# Side-chain swaps in a nanobody against a sigma-70 region 4 domain

The target, an RNA polymerase sigma-70 region 4 domain-containing protein from Gammaproteobacteria: MKKSTRAEIDAQISALATGVTLTAQAIQQQKALSNATAKATWETLSRREKPVFVKSLRGDGYTQSEIGEMVGRSQSAISQYEKKYDSQNPKKDD

The starting nanobody (VHH): QVQLQESGGGLVQAGGSLRLSCAASGSTGRIYEMGWYRQAPGKQRELVAAITDGGLILYANSVKGRFTISRDNAANTVYLQMNSLKPEDTAVYYCNVVELTPSGRFLFYWGQGTQVTVSS

A model of the two together, with the target as the first chain:
């Protein structure tokens, strides 16, 4: 089963506006699954890897607040990890 | 895309043992973490054990001392040795893989699940 991005989950919910209760239940279970895996991964990551993980989830469409809920940290802590990533990996334009 | 092949579940009496296996194939990046989660009826899926490619291991408190996770990095295969099984270990066990792609993204993959049933 492929990991679902924020946008894919939102599209599933939108497409199921006409759907059945079983499909809504599956979406709730998939969100709970994403939170559990993100927390386990977070606990194995080194200090240097945590900013990369935060940026990866941001790229999947999660807000800083959502990431905080997933890994058990405040939004401001997630913001600091993202700033650390951005300072170490400045945006490059061609 | 990573594909996962799980095996090793089944029915066992309390006090018995089972060994789960999960082989990952198709990765173009680094398989950072492999692990096992379980879900009993009416409950949320919970971590059982996880192991990184560097050998860092996590266990749920409920399985420490009874379950052992191990990994063969050359075969991209994770194992869960489950000893001293109890009826409360009854669940569907899911293999989980975390891939770090060359582009720096973390992707999560799940097996289809294998039933473990521990009878009293």
């Amino acid at each position: 089963m492929k990991k679902s991005t924020r946008a894919e989950i939102d599209a599933q919910i939108s497409a199921l506006a006409t759907g059945v209760t079983l499909t809504a239940q599956a979406i709730q279970q998939q969100k709970a699954l994403s939170n559990a895996t993100a927390k386990a991964t977070w606990e194995t990551l080194s200090r240097r890897e945590k900013p990369v993980f935060v940026k990866s989830l941001r790229g999947d469409g999660y807000t800083q607040s959502e990431i905080g809920e997933m890994v058990g940290r405040s939004q401001s802590a997630i913001s600091q990890y993202e700033k650390k990533y951005d300072s170490q990996n400045p945006k490059k334009d061609d | 895309q990573v594909q996962l092949q799980e095996s090793g579940g089944g029915l066992v009496q309390a006090g018995g043992s089972l060994r789960l296996s999960c082989a990952a194939s198709g990765s173009t990046g680094r398989i950072y973490e492999m692990g096992w989660y379980r879900q009993a009826p009416g409950k949320q899926r919970e971590l059982v054990a996880a192991i990184t490619d560097g050998g860092l291991i996590l266990y749920a408190n409920s399985v420490k001392g009874r379950f052992t996770i191990s990994r063969d990095n050359a075969a991209n295969t994770v194992y869960l040795q489950m000893n001293s099984l109890k009826p409360e270990d009854t669940a569907v066990y899911y293999c989980n893989v975390v891939e770090l792609t060359p582009s720096g993204r973390f992707l999560f993959y799940w097996g289809q699940g294998t039933q473990v049933t521990v009878s009293s």

The site was largely helical. The binder's framework lay against target L33, A36, T37 and A40, while CDR1 and CDR2 gathered around target T44. CDR3 reached a hydrophobic patch of target L45, V52 and F53, and the nearby S56 and D60.

All structures and binding outcomes here were computed rather than measured. Numbering runs sequentially along each chain and follows no antibody scheme. Each variant was made from, and compared with, the best design so far, called the incumbent.

## R105K and L107N

In CDR3, R105 formed a salt bridge with target D60, and L107 had no steady partner. With both swapped, predicted binding was reduced, and the starting design stayed. The variant could not be placed reliably. Lysine keeps the charge but lacks arginine's forked hydrogen-bonding group, although either swap could have been responsible.

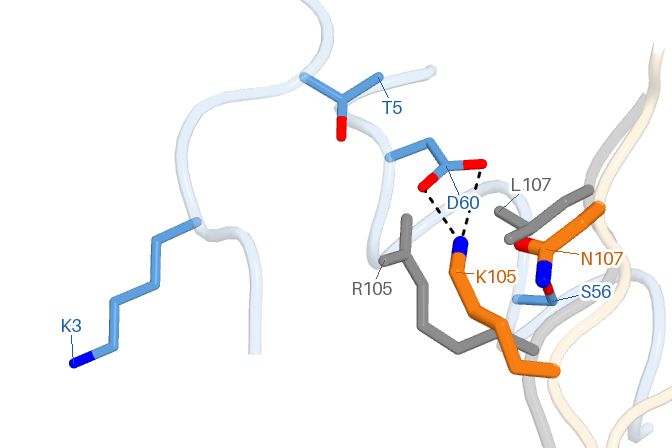
R105K and L107N near target K3, T5, S56 and D60, with old side chains gray, new ones orange and target residues blue. Only one of the repeated predictions is pictured each time, with dashes for its possible hydrogen bonds; the text follows the consensus of the predictions, so the two can differ.

## V98T and L107N

L107N was next paired with a swap at binder V98, which grazed target T41. Computed binding went down, and no dependable pose emerged. Both swaps made CDR3 more polar, possibly weakening the packing that shaped the loop.

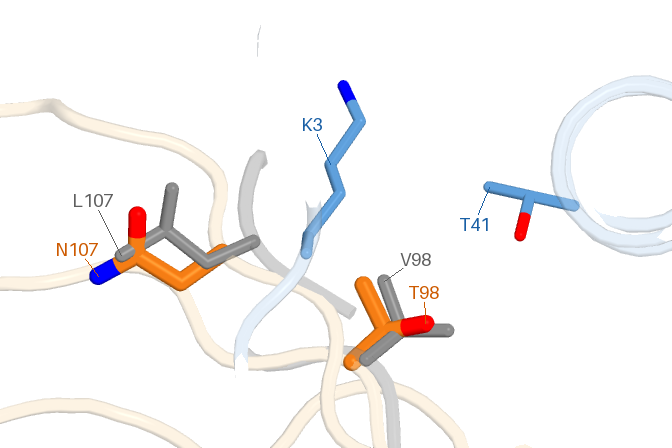
V98T and L107N laid onto the incumbent's pose, with target K3 and T41.

## Y32V and L56H

Y32 in CDR1 hydrogen-bonded to target T44, including its backbone, and lay against T44 and L45. L56 in CDR2 also rested on that threonine. The modelled interface improved greatly, and this variant became the incumbent.

V32 made no steady contact, and H56 only brushed target T44. In a shifted pose, binder E33 settled against target T41 and binder F106 against target S56, while framework R45 left target L33. Removing the bulky tyrosine may have allowed better seating, but neither swap was tested alone.

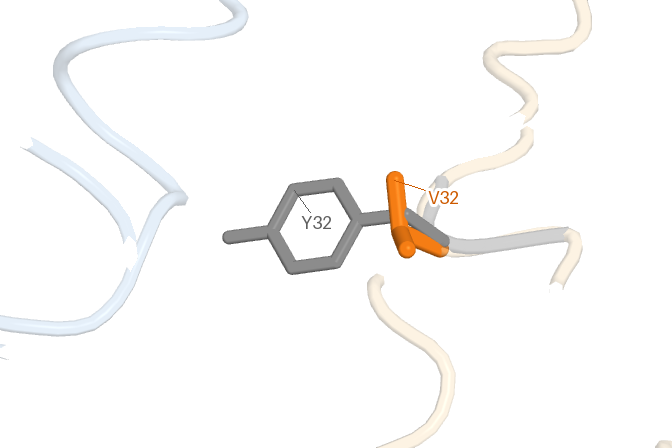
Y32V, with the previous binder laid onto the new pose.

## E33G and G104L

Binder E33 hydrogen-bonded to target T41 and T44, while binder G104 skimmed target V52 and S56. The variant was a far poorer predicted binder and was dropped. Its placement was uncertain. Glycine may have left a gap over the threonines, or leucine may have crowded CDR3.

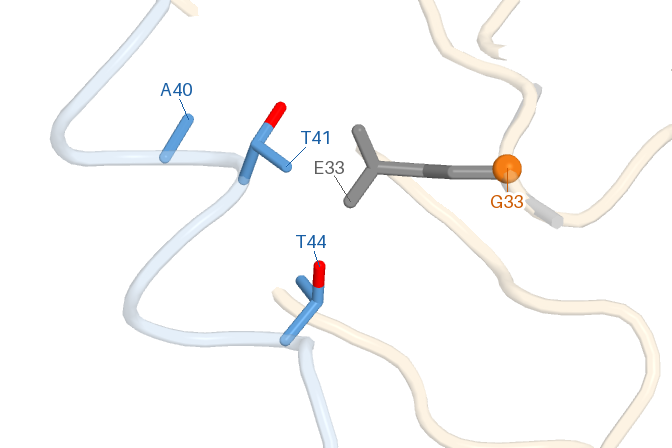
E33G laid onto the incumbent's pose, with target A40, T41 and T44.

## A50F and F108P

A50 in CDR2 scarcely reached target T44, whereas F108 in CDR3 lay across target L33, T37, T41 and F53. These swaps were expected to reduce affinity. The binder adopted a different pose, with F50 against target T37 and A40 and P108 lacking steady contact. The added ring apparently could not make up for the lost one.

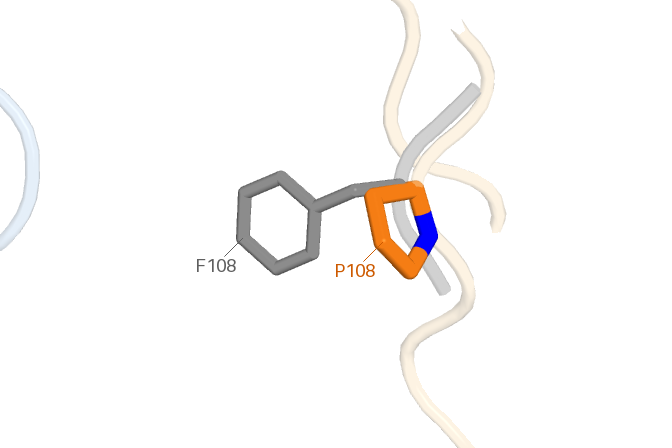
F108P, with the incumbent laid onto the variant's pose.

## T52R and F106Y

Binder T52 rested on target T44. Binder F106 contacted target L45, V52, F53 and S56, and its backbone hydrogen-bonded to S56. The modelled interface deteriorated.

Y106 kept those contacts, and R52 added a hydrogen bond to the target's T44 backbone and a salt bridge to its E49. However, the pose shifted and binder R30 lost its own bridge to E49, so one arginine may simply have displaced another.

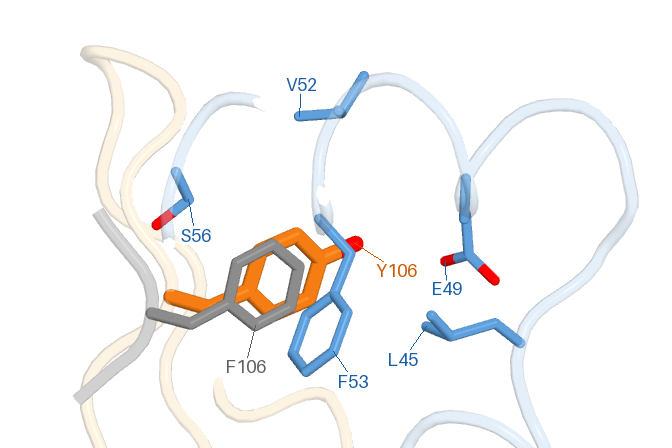
F106Y among target L45, E49, V52, F53 and S56.

## H56K and L58T

In CDR2, H56 brushed target T44, and L58 covered target A40 and T44. Computed binding fell sharply. K56 and T58 made only glancing contacts, and a shift cost binder E33 its packing on target T41 and binder T52 its packing on T44. Threonine was perhaps too short to replace leucine as a support.

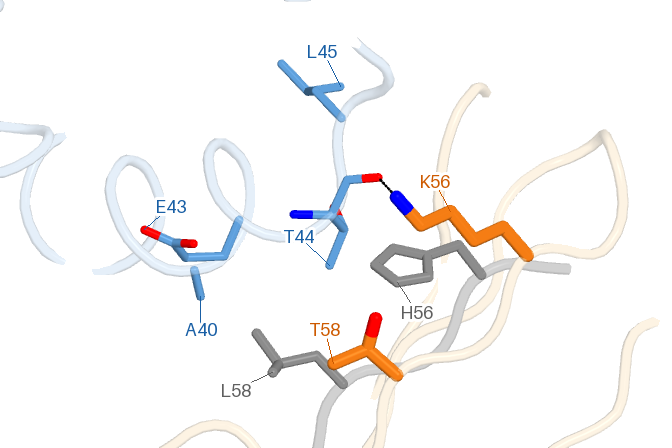
H56K and L58T with target A40, E43, T44 and L45.

## L58K and V98L

Binder L58, over target A40 and T44, was swapped together with binder V98, at the edge of target T41. Predicted binding was much reduced. K58 formed a salt bridge with target E43 but left A40, and L98 only grazed target T41 and L45. Binder R45 regained target L33, yet binder E33 and T52 again lost their packing. The new charge pair seemingly did not repay the disturbed seating.

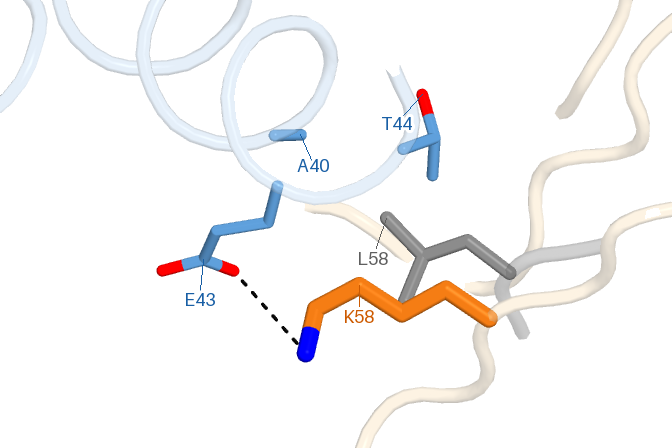
L58K with target A40, E43 and T44.

## L58M and F108W

Both swaps changed the shape of hydrophobic binder residues: L58 on target A40 and T44, and F108 on target L33, T37, T41 and F53. The result was a much poorer predicted binder.

M58 traded target A40 for E43, while W108 hydrogen-bonded to target T41 but left L33. Binder H56 gained a hydrogen bond to the target's T44 backbone, but binder E33 and L47 lost their packing on target T41 and A40, respectively. Shape probably mattered more than added hydrogen bonds.

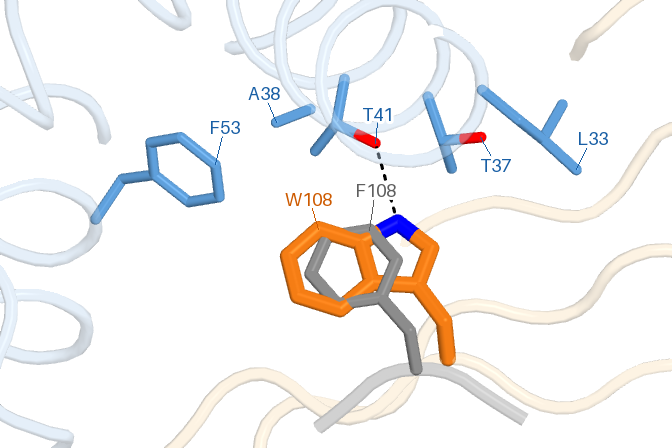
F108W with target L33, T37, A38, T41 and F53.

## G54D and H56E

Acidic side chains replaced binder G54, which had no steady contact, and H56, which brushed target T44. Predicted binding was essentially unchanged, so the incumbent stayed. D54 remained free and E56 just reached target T44, suggesting that this rim of CDR2 tolerated negative charge.

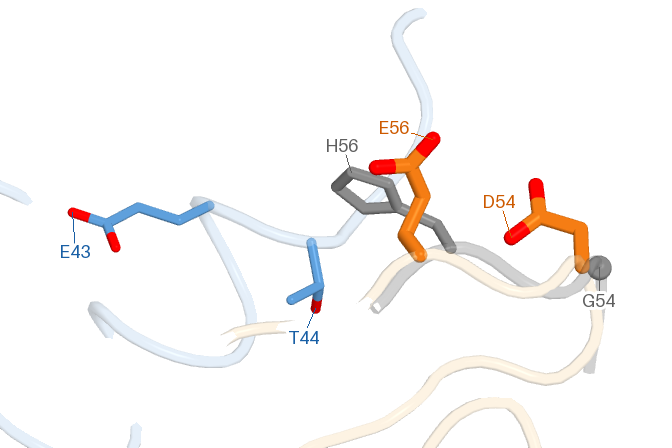
G54D and H56E with target E43 and T44.

## H56F and V98S

Binder H56 and V98 lightly touched target T44 and T41, respectively. The modelled interface deteriorated severely, leaving no trustworthy pose. Such slight contacts do not explain the loss, though valine may have supported CDR3 from within.

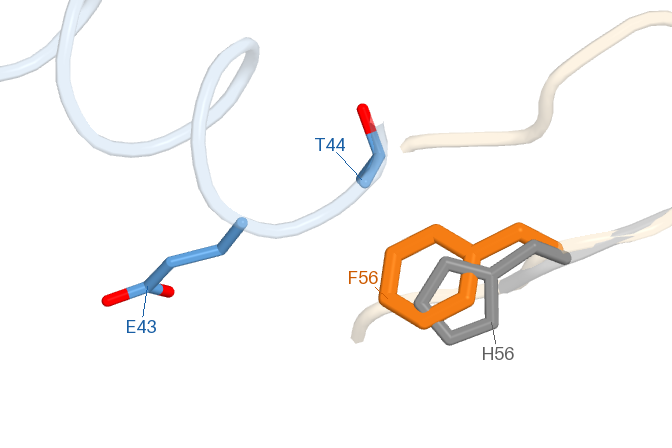
H56F laid onto the incumbent's pose, with target E43 and T44.

## T52L and R105H

Binder T52 sat against target T44, and binder R105 paired with target D60. Computed binding dropped steeply, and the variant had no clear placement. Histidine, shorter and mostly neutral, would probably lose the salt bridge, although leucine could also have crowded target T44.

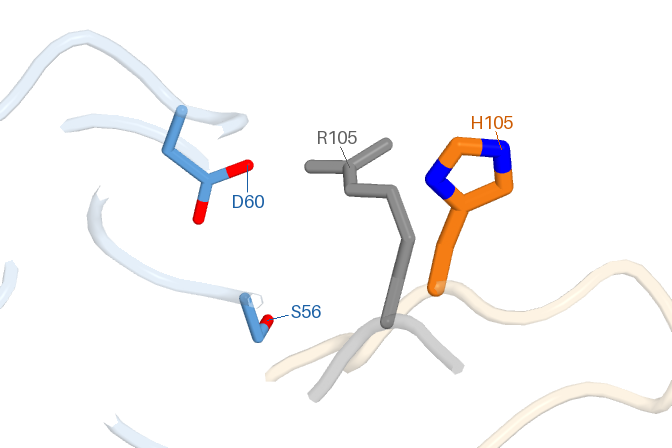
R105H laid onto the incumbent's pose, with target S56 and D60.

## E33R and H56E

This variant reversed the charge of binder E33, hydrogen-bonded to target T41 and T44, and again swapped the binder's peripheral H56. It was expected to reduce affinity greatly, and no reliable pose was found. Because H56E had been tolerated alongside G54D, the long, positive arginine was the likelier cause.

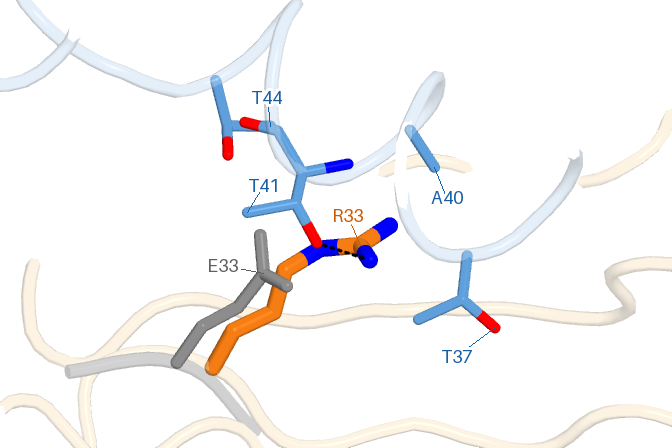
E33R with target T37, A40, T41 and T44.

## G104N and F108L

In CDR3, G104 skimmed target V52 and S56, while F108 spanned target L33, T37, T41 and F53. Predicted binding was strongly reduced. With the pose unresolved the cause stayed uncertain, but leucine may have been unable to cover the ring's broad footprint.

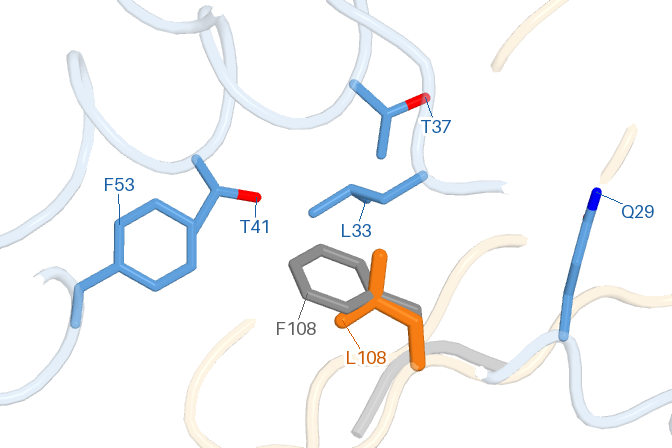
F108L laid onto the incumbent's pose, with target Q29, L33, T37, T41 and F53.

## E33L and F106Y

Binder E33 hydrogen-bonded to target T41 and T44, and binder F106 occupied the patch of target L45, V52 and F53. Computed binding went up, and both swaps were carried forward.

Binder L33 lay against target T41 without the hydrogen bonds, and Y106 preserved the old ring's contacts. The pose shifted, and binder R30 lost its salt bridge with target E49. Leucine may have suited the threonine's methyl group while avoiding a buried charge, though its contribution was not isolated.

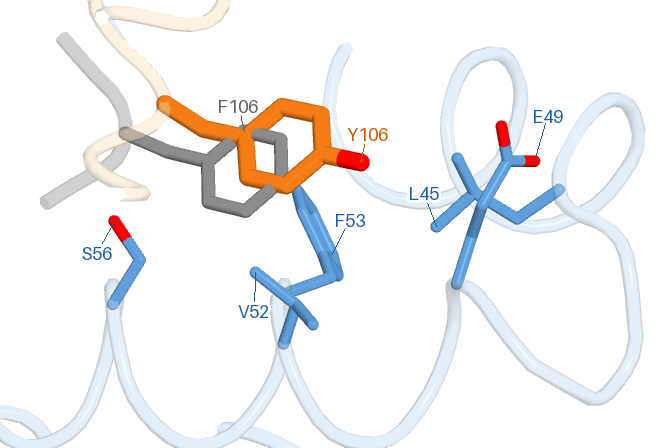
F106Y beside target L45, E49, V52, F53 and S56.

## V32H and G104S

Binder V32 had no steady partner, and binder G104 lay just within reach of target V52 and S56. This variant was a better predicted binder and became the incumbent.

H32 hydrogen-bonded to target T44 and nestled against T44 and L45, while S104 stayed marginal. Binder R30 recovered its bridge to target E49, and binder R105 gained a hydrogen bond to target S56. Histidine plausibly restored tyrosine-like contacts with less bulk, although serine may have helped.

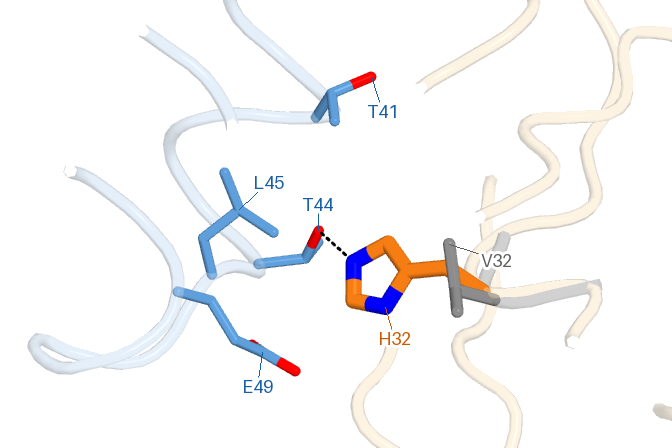
V32H with target T41, T44, L45 and E49.

## The resulting design

The best design carried Y32H, E33L, L56H, G104S and F106Y. It was a far better predicted binder than the starting nanobody, with a confidently modelled interface.

Its sequence: QVQLQESGGGLVQAGGSLRLSCAASGSTGRIHLMGWYRQAPGKQRELVAAITDGGHILYANSVKGRFTISRDNAANTVYLQMNSLKPEDTAVYYCNVVELTPSSRYLFYWGQGTQVTVSS

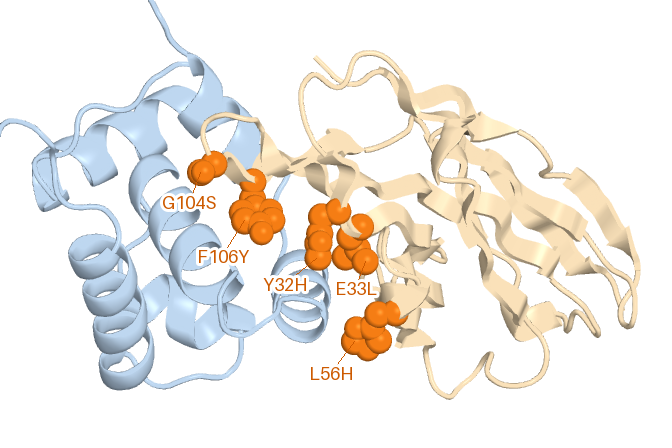
The whole final complex, with the target pale blue, the binder pale orange and changed side chains as orange spheres.

## What this target wants from a binder

Because swaps came in pairs, preferences at single positions remain inferences. Around target T41 and T44, the predictions favored a close, largely uncharged fit from the binder: histidine at 32, leucine at 33 and threonine at 52. Binder L58 and L47 covered target A40, and framework Y37 and W110 lay against target T37.

In CDR3, the predictions favored phenylalanine or tyrosine at 106 over target L45, V52 and F53, with phenylalanine at 108, valine at 98 and a small residue at 104. Binder L107 ended up against target Q25 and Q29. Arginines at binder 30 and 105 paired with target E49 and D60, respectively.

Every variant that replaced binder T52, L58, V98, R105, L107 or F108 was a poorer predicted binder, as were those with glycine or arginine at 33. The predictions also argued against gaining a salt bridge or hydrogen bond at the expense of existing packing.